# Editing a minibinder against an archaeal winged helix-turn-helix regulator

The target is a winged helix-turn-helix transcriptional regulator from Archaea.

Target sequence: MIIKKVKIFKALSDETRLKILSYLLEHDYCACDFASLTAKDQTTISKHLKVLVEAGLLKYEKHGRNIIYSISDSATTQLLQTFGIGDIKICHENAPSCCACKVDNGKINEKC

Starting binder sequence: SIFDKLSPEAMDKLVDLAEDIIEEISDEELKKEFRSEIEEARKEGDGEALLSAGKAAADVVENS

All structures and binding effects here are computed, so however reasonable they seem, they are predictions and not measurements.

## D59T

What happens when threonine replaces Asp59 in the binder's third helix?

D59T is expected to leave affinity about the same, so the starting design remains the parent, the best design so far. Asp59 forms a salt bridge with target Lys10, which the neutral threonine only grazes. Binder Glu62 also pairs with that lysine and may cover for the loss.

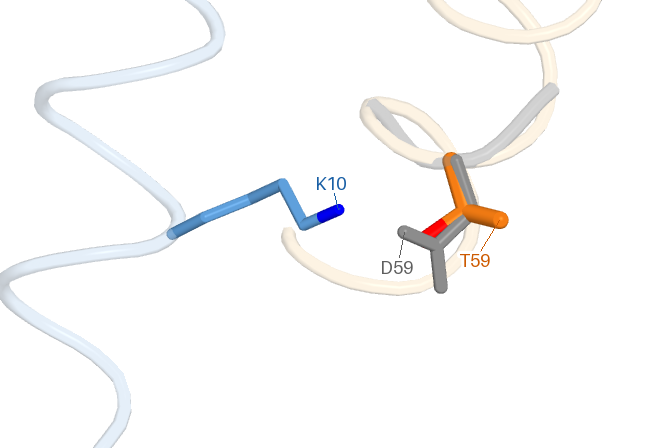
D59T beside target Lys10, with the old side chain in gray, the new one in orange and target residues in blue. Dashes in these pictures mark polar contacts in a single prediction; some don't hold up in repeat predictions, and the text doesn't count them.

## D20S

How does serine compare with Asp20 in the binder's first helix?

No real change is predicted, and D20S is not kept. The salt bridge to target Lys5 gives way to faint contact with that lysine and target Ile2, while binder Leu51 gains a backbone hydrogen bond to target Ser13. The bridge may be worth little, as is common for charge pairs exposed to water.

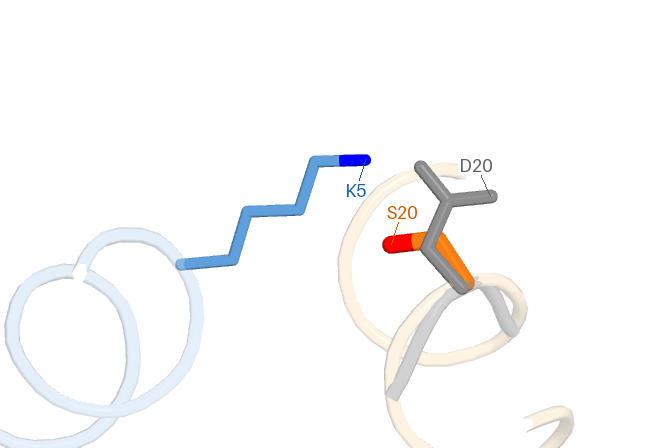
D20S with target Lys5.

## S1Y, L6M and A58V

What comes of editing the binder's opening loop and third helix together?

The three edits bring a large predicted loss and are dropped. Tyr1 rests against target Glu15, which serine only brushed, and Met6 stays as marginal to target Phe83 as leucine was. Val58 keeps alanine's partners, target Val6 and Lys10, but contacts shift elsewhere, with binder Phe3 leaving target Asp14 and binder Leu51 leaving target Ser13. A branched valine may crowd the helix, though no edit can be singled out.

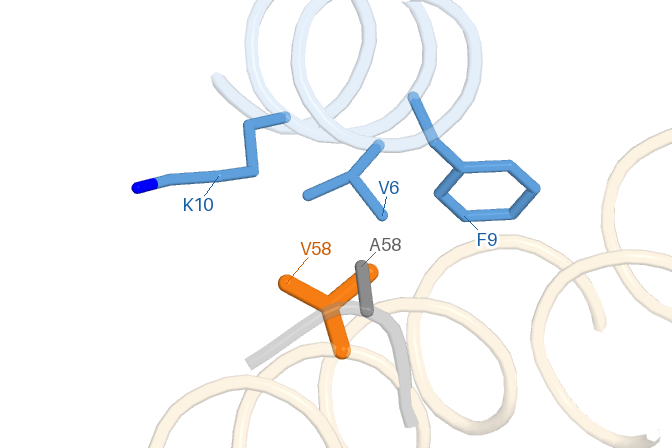
A58V among target Val6, Phe9 and Lys10.

## I2T, G54P and A58Y

How does the binder respond to threonine in its opening loop, with proline and tyrosine in its third helix?

This set is predicted to destabilize the complex, and the parent stands. Binder Ile2 has a backbone hydrogen bond to target Glu15 and nestles among Glu15, Leu18, Lys19 and Ile88, whereas Thr2 holds no lasting contact. Pro54 presses on target Phe9, which glycine hardly reaches, and Tyr58 trades target Val6 and Lys10 for Ile2 and Ile3 as the binder settles into a different position. Lost nonpolar contact, a proline within a helix and the tyrosine's bulk could each contribute.

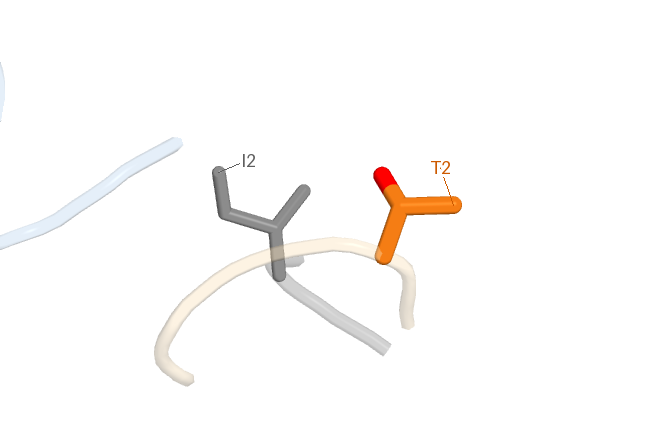
I2T, with the old binder overlaid on the new pose and no target residue near enough to draw.

## L51M

What does methionine do in place of Leu51 in the binder's third helix?

L51M is expected to enhance affinity, and this design becomes the parent. Leucine lies against target Phe9 and Ser13; methionine keeps both and also reaches Leu12. Binder Phe3 picks up contact with target Ser13 as well. The longer, more flexible side chain probably fits this largely nonpolar patch more closely.

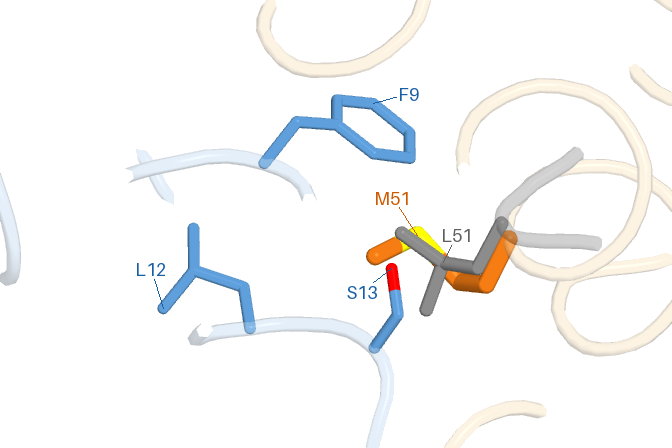
L51M with target Phe9, Leu12 and Ser13.

## I2M, F3Y and K13M

What follows from two edits in the binder's opening loop and one in its first helix?

Together they are expected to hurt, so none is carried forward. Met2 adds target Lys19 to the contacts isoleucine makes in this parent. Tyr3 keeps phenylalanine's contacts with target Ser13 and Leu18, and hydrogen-bonds to the backbone of Leu12 and Asp14. Met13, like lysine, lies against target Thr82 and Phe83. These contacts do not account for the result.

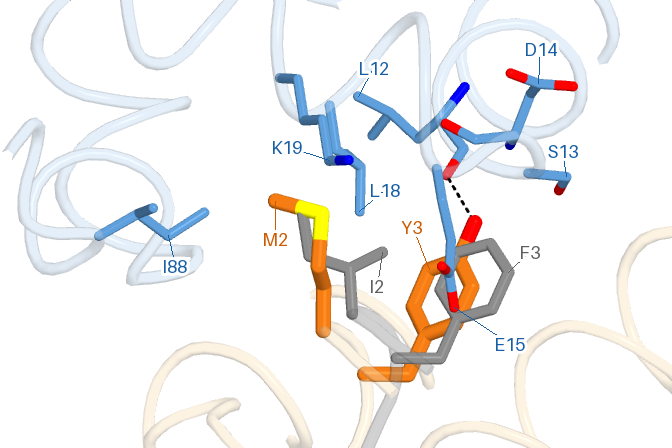
F3Y and I2M near target Leu12, Ser13, Asp14, Glu15, Leu18, Lys19 and Ile88.

## K13M

How does methionine at binder position 13 fare by itself?

K13M alone is expected to reduce affinity and is set aside. The side chain keeps target Phe83 but exchanges Thr82 for Leu79, and binder Leu14 gains contact with target Phe9. This edit could be enough to explain the previous trial. Lysine's combination of a nonpolar stem and a charged tip may suit the site better, although the contacts give no clear reason.

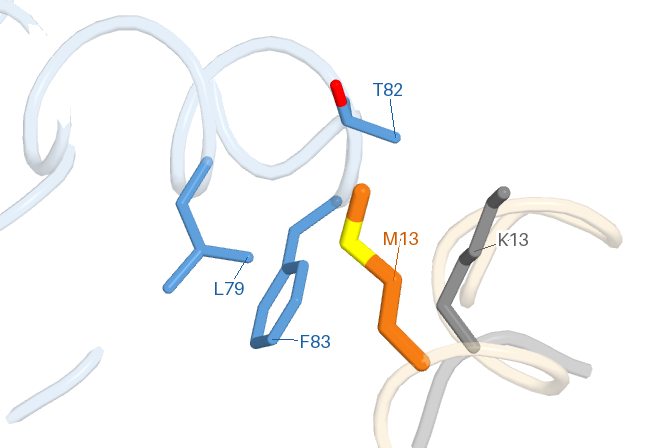
K13M with target Leu79, Thr82 and Phe83.

## S36R

What is the effect of arginine at Ser36 in the binder's second helix?

Predicted binding is essentially unchanged, and the parent stays. Neither serine nor arginine makes sustained contact with the target, so the added length and positive charge appear to have nothing to act on.

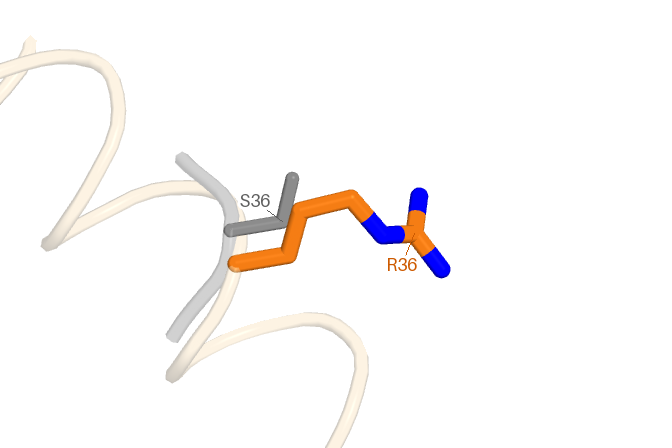
S36R, with no target residue within drawing range.

## F3Y, S7P and E24N

What if the binder's opening loop takes tyrosine and proline while its first helix takes asparagine?

The trial yields neither a predicted gain nor a loss, and the edits are not retained. Tyr3 again adds hydrogen bonds to the backbone of target Leu12 and Asp14. Pro7 meets target Gly84 and Asp87 where serine had no regular partner, and binder Leu6 now touches target Gly84 and Ile88. Asn24 sits against target Ile2, as glutamate does. Extra contacts need not add up to stronger predicted binding, perhaps because new hydrogen bonds only replace those made with water.

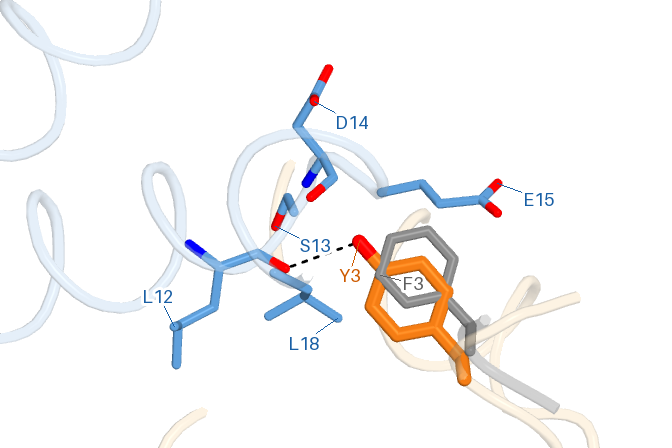
F3Y with target Leu12, Ser13, Asp14, Glu15 and Leu18.

## E62K

What does reversing the charge of Glu62 in the binder's third helix do?

E62K is predicted to destabilize the complex and is discarded. Glutamate forms a salt bridge with target Lys10, while lysine puts a second positive charge next to it. Swapping attraction for repulsion is the likely cost, and it goes further than D59T, which merely removed a negative charge near the same lysine.

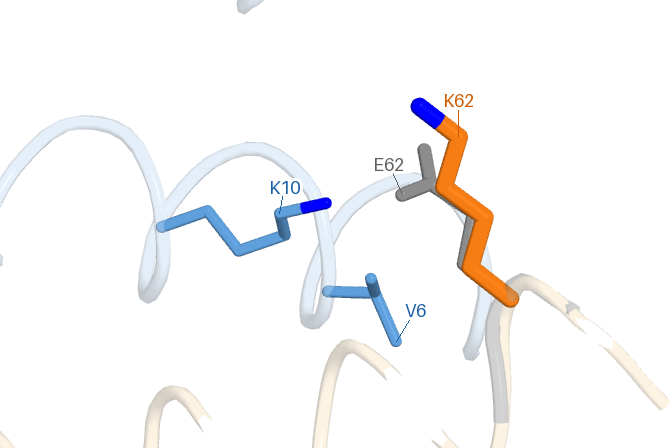
E62K near target Val6 and Lys10.

## I2M

Taken alone, how does methionine compare with Ile2 in the binder's opening loop?

I2M is expected neither to help nor to hurt, so the parent keeps isoleucine. Both residues lie against target Glu15, Leu18 and Ile88, and methionine also reaches Lys19. The site seems to accept either sizeable nonpolar side chain.

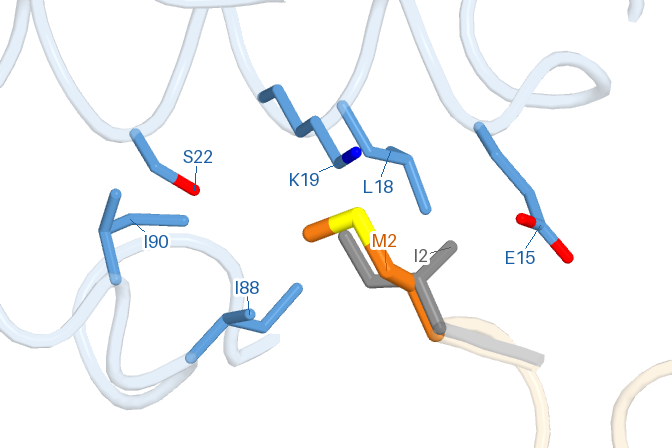
I2M among target Glu15, Leu18, Lys19, Ser22, Ile88 and Ile90.

## I2A, A18G and E62R

What happens when the binder's loop position 2 and first-helix position 18 shrink, and position 62 becomes arginine?

A large predicted loss follows, and the parent is unchanged. Ala2 retains target Glu15 but gives up Leu18 and Ile88. Gly18 lacks the methyl group that alanine sets against target Phe9, and glycine also tends to loosen a helix. Arg62 replaces the salt bridge to target Lys10 with a like-charge encounter, echoing E62K. All three are plausible costs, but their shares are unknown.

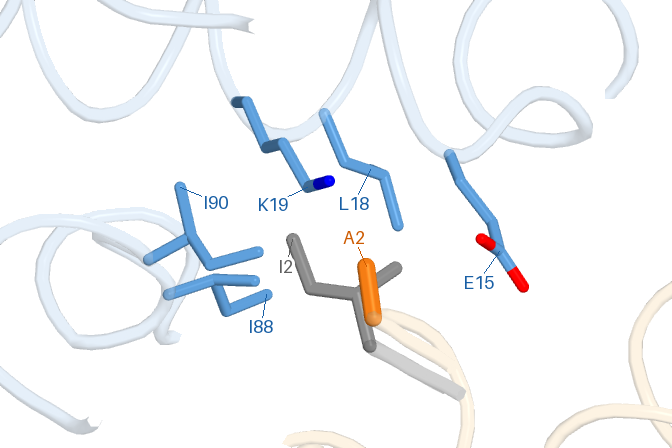
I2A with target Glu15, Leu18, Lys19, Ile88 and Ile90.

## D20N

How does asparagine, similar in shape but uncharged, compare with binder Asp20?

Affinity is expected to hold roughly steady, and D20N is not adopted. The salt bridge to target Lys5 disappears, leaving only glancing contact with that residue and target Ile2. With serine giving the same result, this bridge appears dispensable.

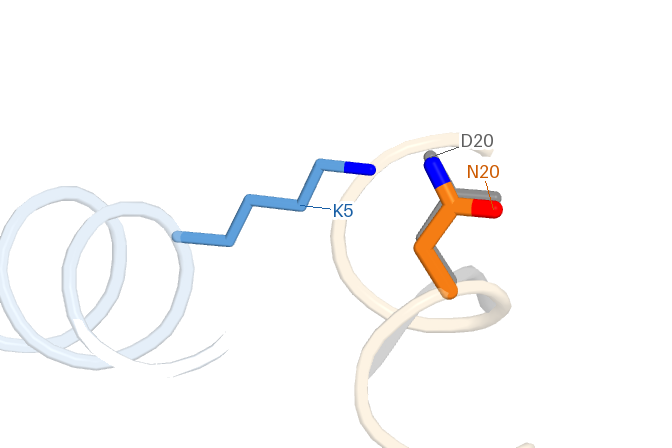
D20N beside target Lys5.

## L17G, I21T and D59N

What comes of glycine and threonine in the binder's first helix, along with asparagine in its third?

The combination is expected to reduce affinity sharply and is rejected. In the parent, Leu17 and Ile21 both lie against target Lys5 and Phe9, Ile21 also touches Val6, and Asp59 pairs with target Lys10. The variant cannot be placed reliably on the target, so its contacts are unknown. Since D59T was tolerated, removing nonpolar bulk around Phe9 is the likelier cause, though this trial does not isolate it.

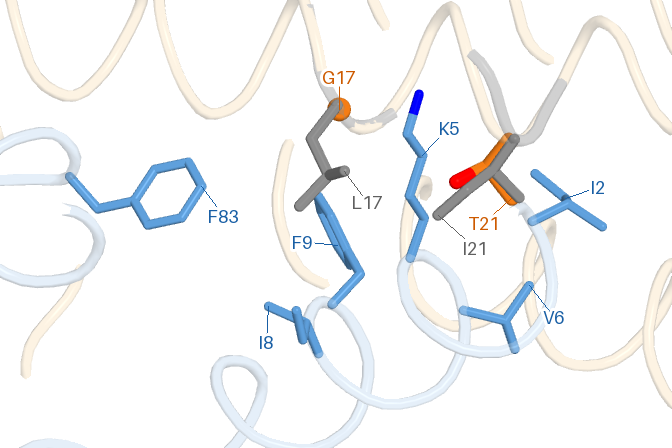
I21T and L17G, with the variant overlaid on the earlier design's pose, near target Ile2, Lys5, Val6, Ile8, Phe9 and Phe83.

## L6W, A18E and D59N

How does the binder fare with tryptophan in its opening loop, glutamate in its first helix and asparagine in its third?

These edits are expected to hurt and are left behind. Trp6 spreads across target Leu18, Phe83, Ile85 and Ile88, where leucine only skims Phe83. Asn59 holds target Lys10 by a hydrogen bond instead of a salt bridge. Glu18 takes alanine's place against target Phe9, while binder Met51 loses target Leu12 and binder Ile21 loses target Lys5. A charge beside the nonpolar Phe9 ring may be costly, but the tryptophan could also be displacing its neighbors.

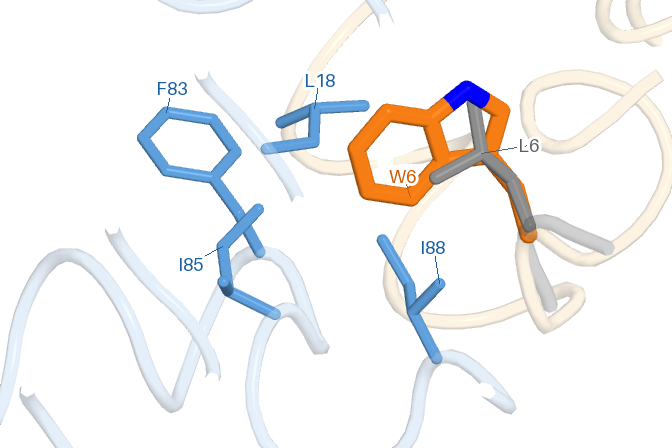
L6W among target Leu18, Phe83, Ile85 and Ile88.

## I2M, S7P and A10G

What results from methionine and proline in the binder's opening loop, with glycine early in its first helix?

The trio is predicted to stabilize the complex, and all three edits pass into the new parent. Met2 keeps isoleucine's partners and adds target Lys19 and a backbone hydrogen bond to Glu15. Pro7 rests on target Gly84, which serine did not hold, and binder Leu6 gains target Ile85 and Ile88. Gly10 gives up alanine's firmer contact with target Phe83.

Proline may stiffen the loop while glycine makes room for it to settle. Still, I2M alone was neutral, S7P appeared in another neutral set and A10G is never tested alone, so the credit belongs to the combination.

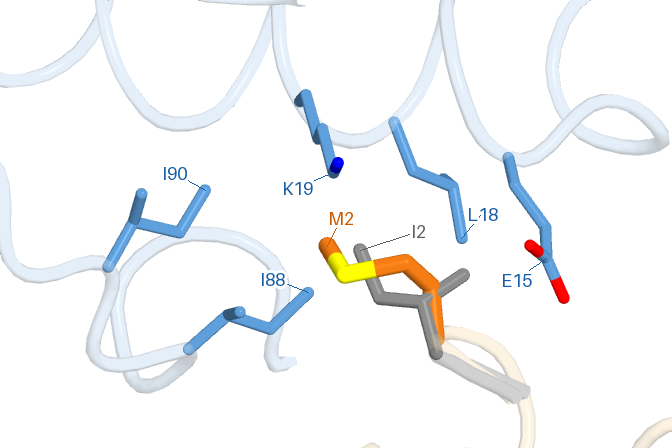
I2M with target Glu15, Leu18, Lys19, Ile88 and Ile90.

## E24N

What does asparagine do as a single edit at Glu24 in the binder's first helix?

E24N makes no appreciable difference to predicted affinity, so the parent is retained. Both side chains touch target Ile2, and binder Ala58 picks up target Val6 in the variant. Glutamate has no salt bridge here, which may be why its charge is not missed.

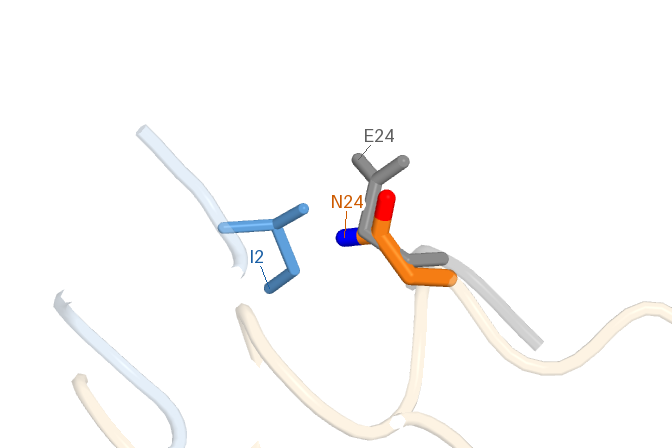
E24N next to target Ile2.

## The resulting design and what the target favors

The best design carries I2M, S7P, A10G and L51M. It represents a large predicted gain over the start, and its interface is modelled with confidence.

Final binder sequence: SMFDKLPPEGMDKLVDLAEDIIEEISDEELKKEFRSEIEEARKEGDGEALMSAGKAAADVVENS

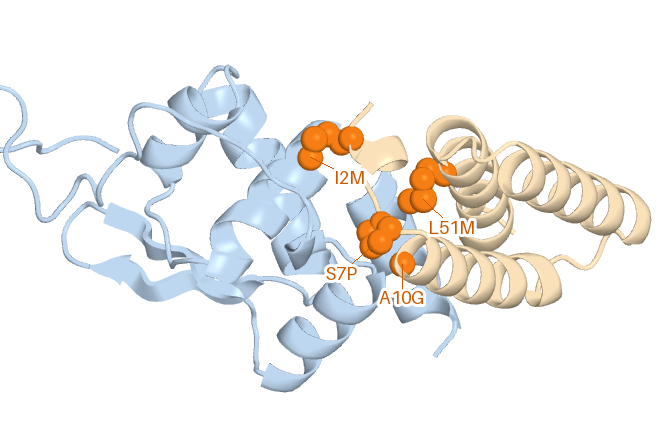
The whole final complex, with the target in pale blue, the binder in pale orange and the side chains that differ from the start as orange spheres.

The predictions favor nonpolar cover around target Phe9, supplied by binder Leu17, Ala18, Ile21 and Met51, with the methionine extending to target Leu12. In the opening loop they favor isoleucine or methionine at position 2, against target Leu18 and Ile88, next to an aromatic residue at position 3. Met2, Pro7 and Gly10 are favored as a set, with Leu6 lying against target Ile85 and Ile88. Binder Lys13 is preferred to methionine beside target Phe83, and Glu62 is best kept opposite target Lys10. The charges at binder positions 20, 24 and 59 each appear optional, and position 36 lies off the interface.

The predictions argue most directly against a positive charge at binder position 62. On the weaker evidence of combined edits, they also discourage shrinking positions 2, 17, 18 or 21, placing a charge at 18, putting proline at 54 or enlarging Ala58.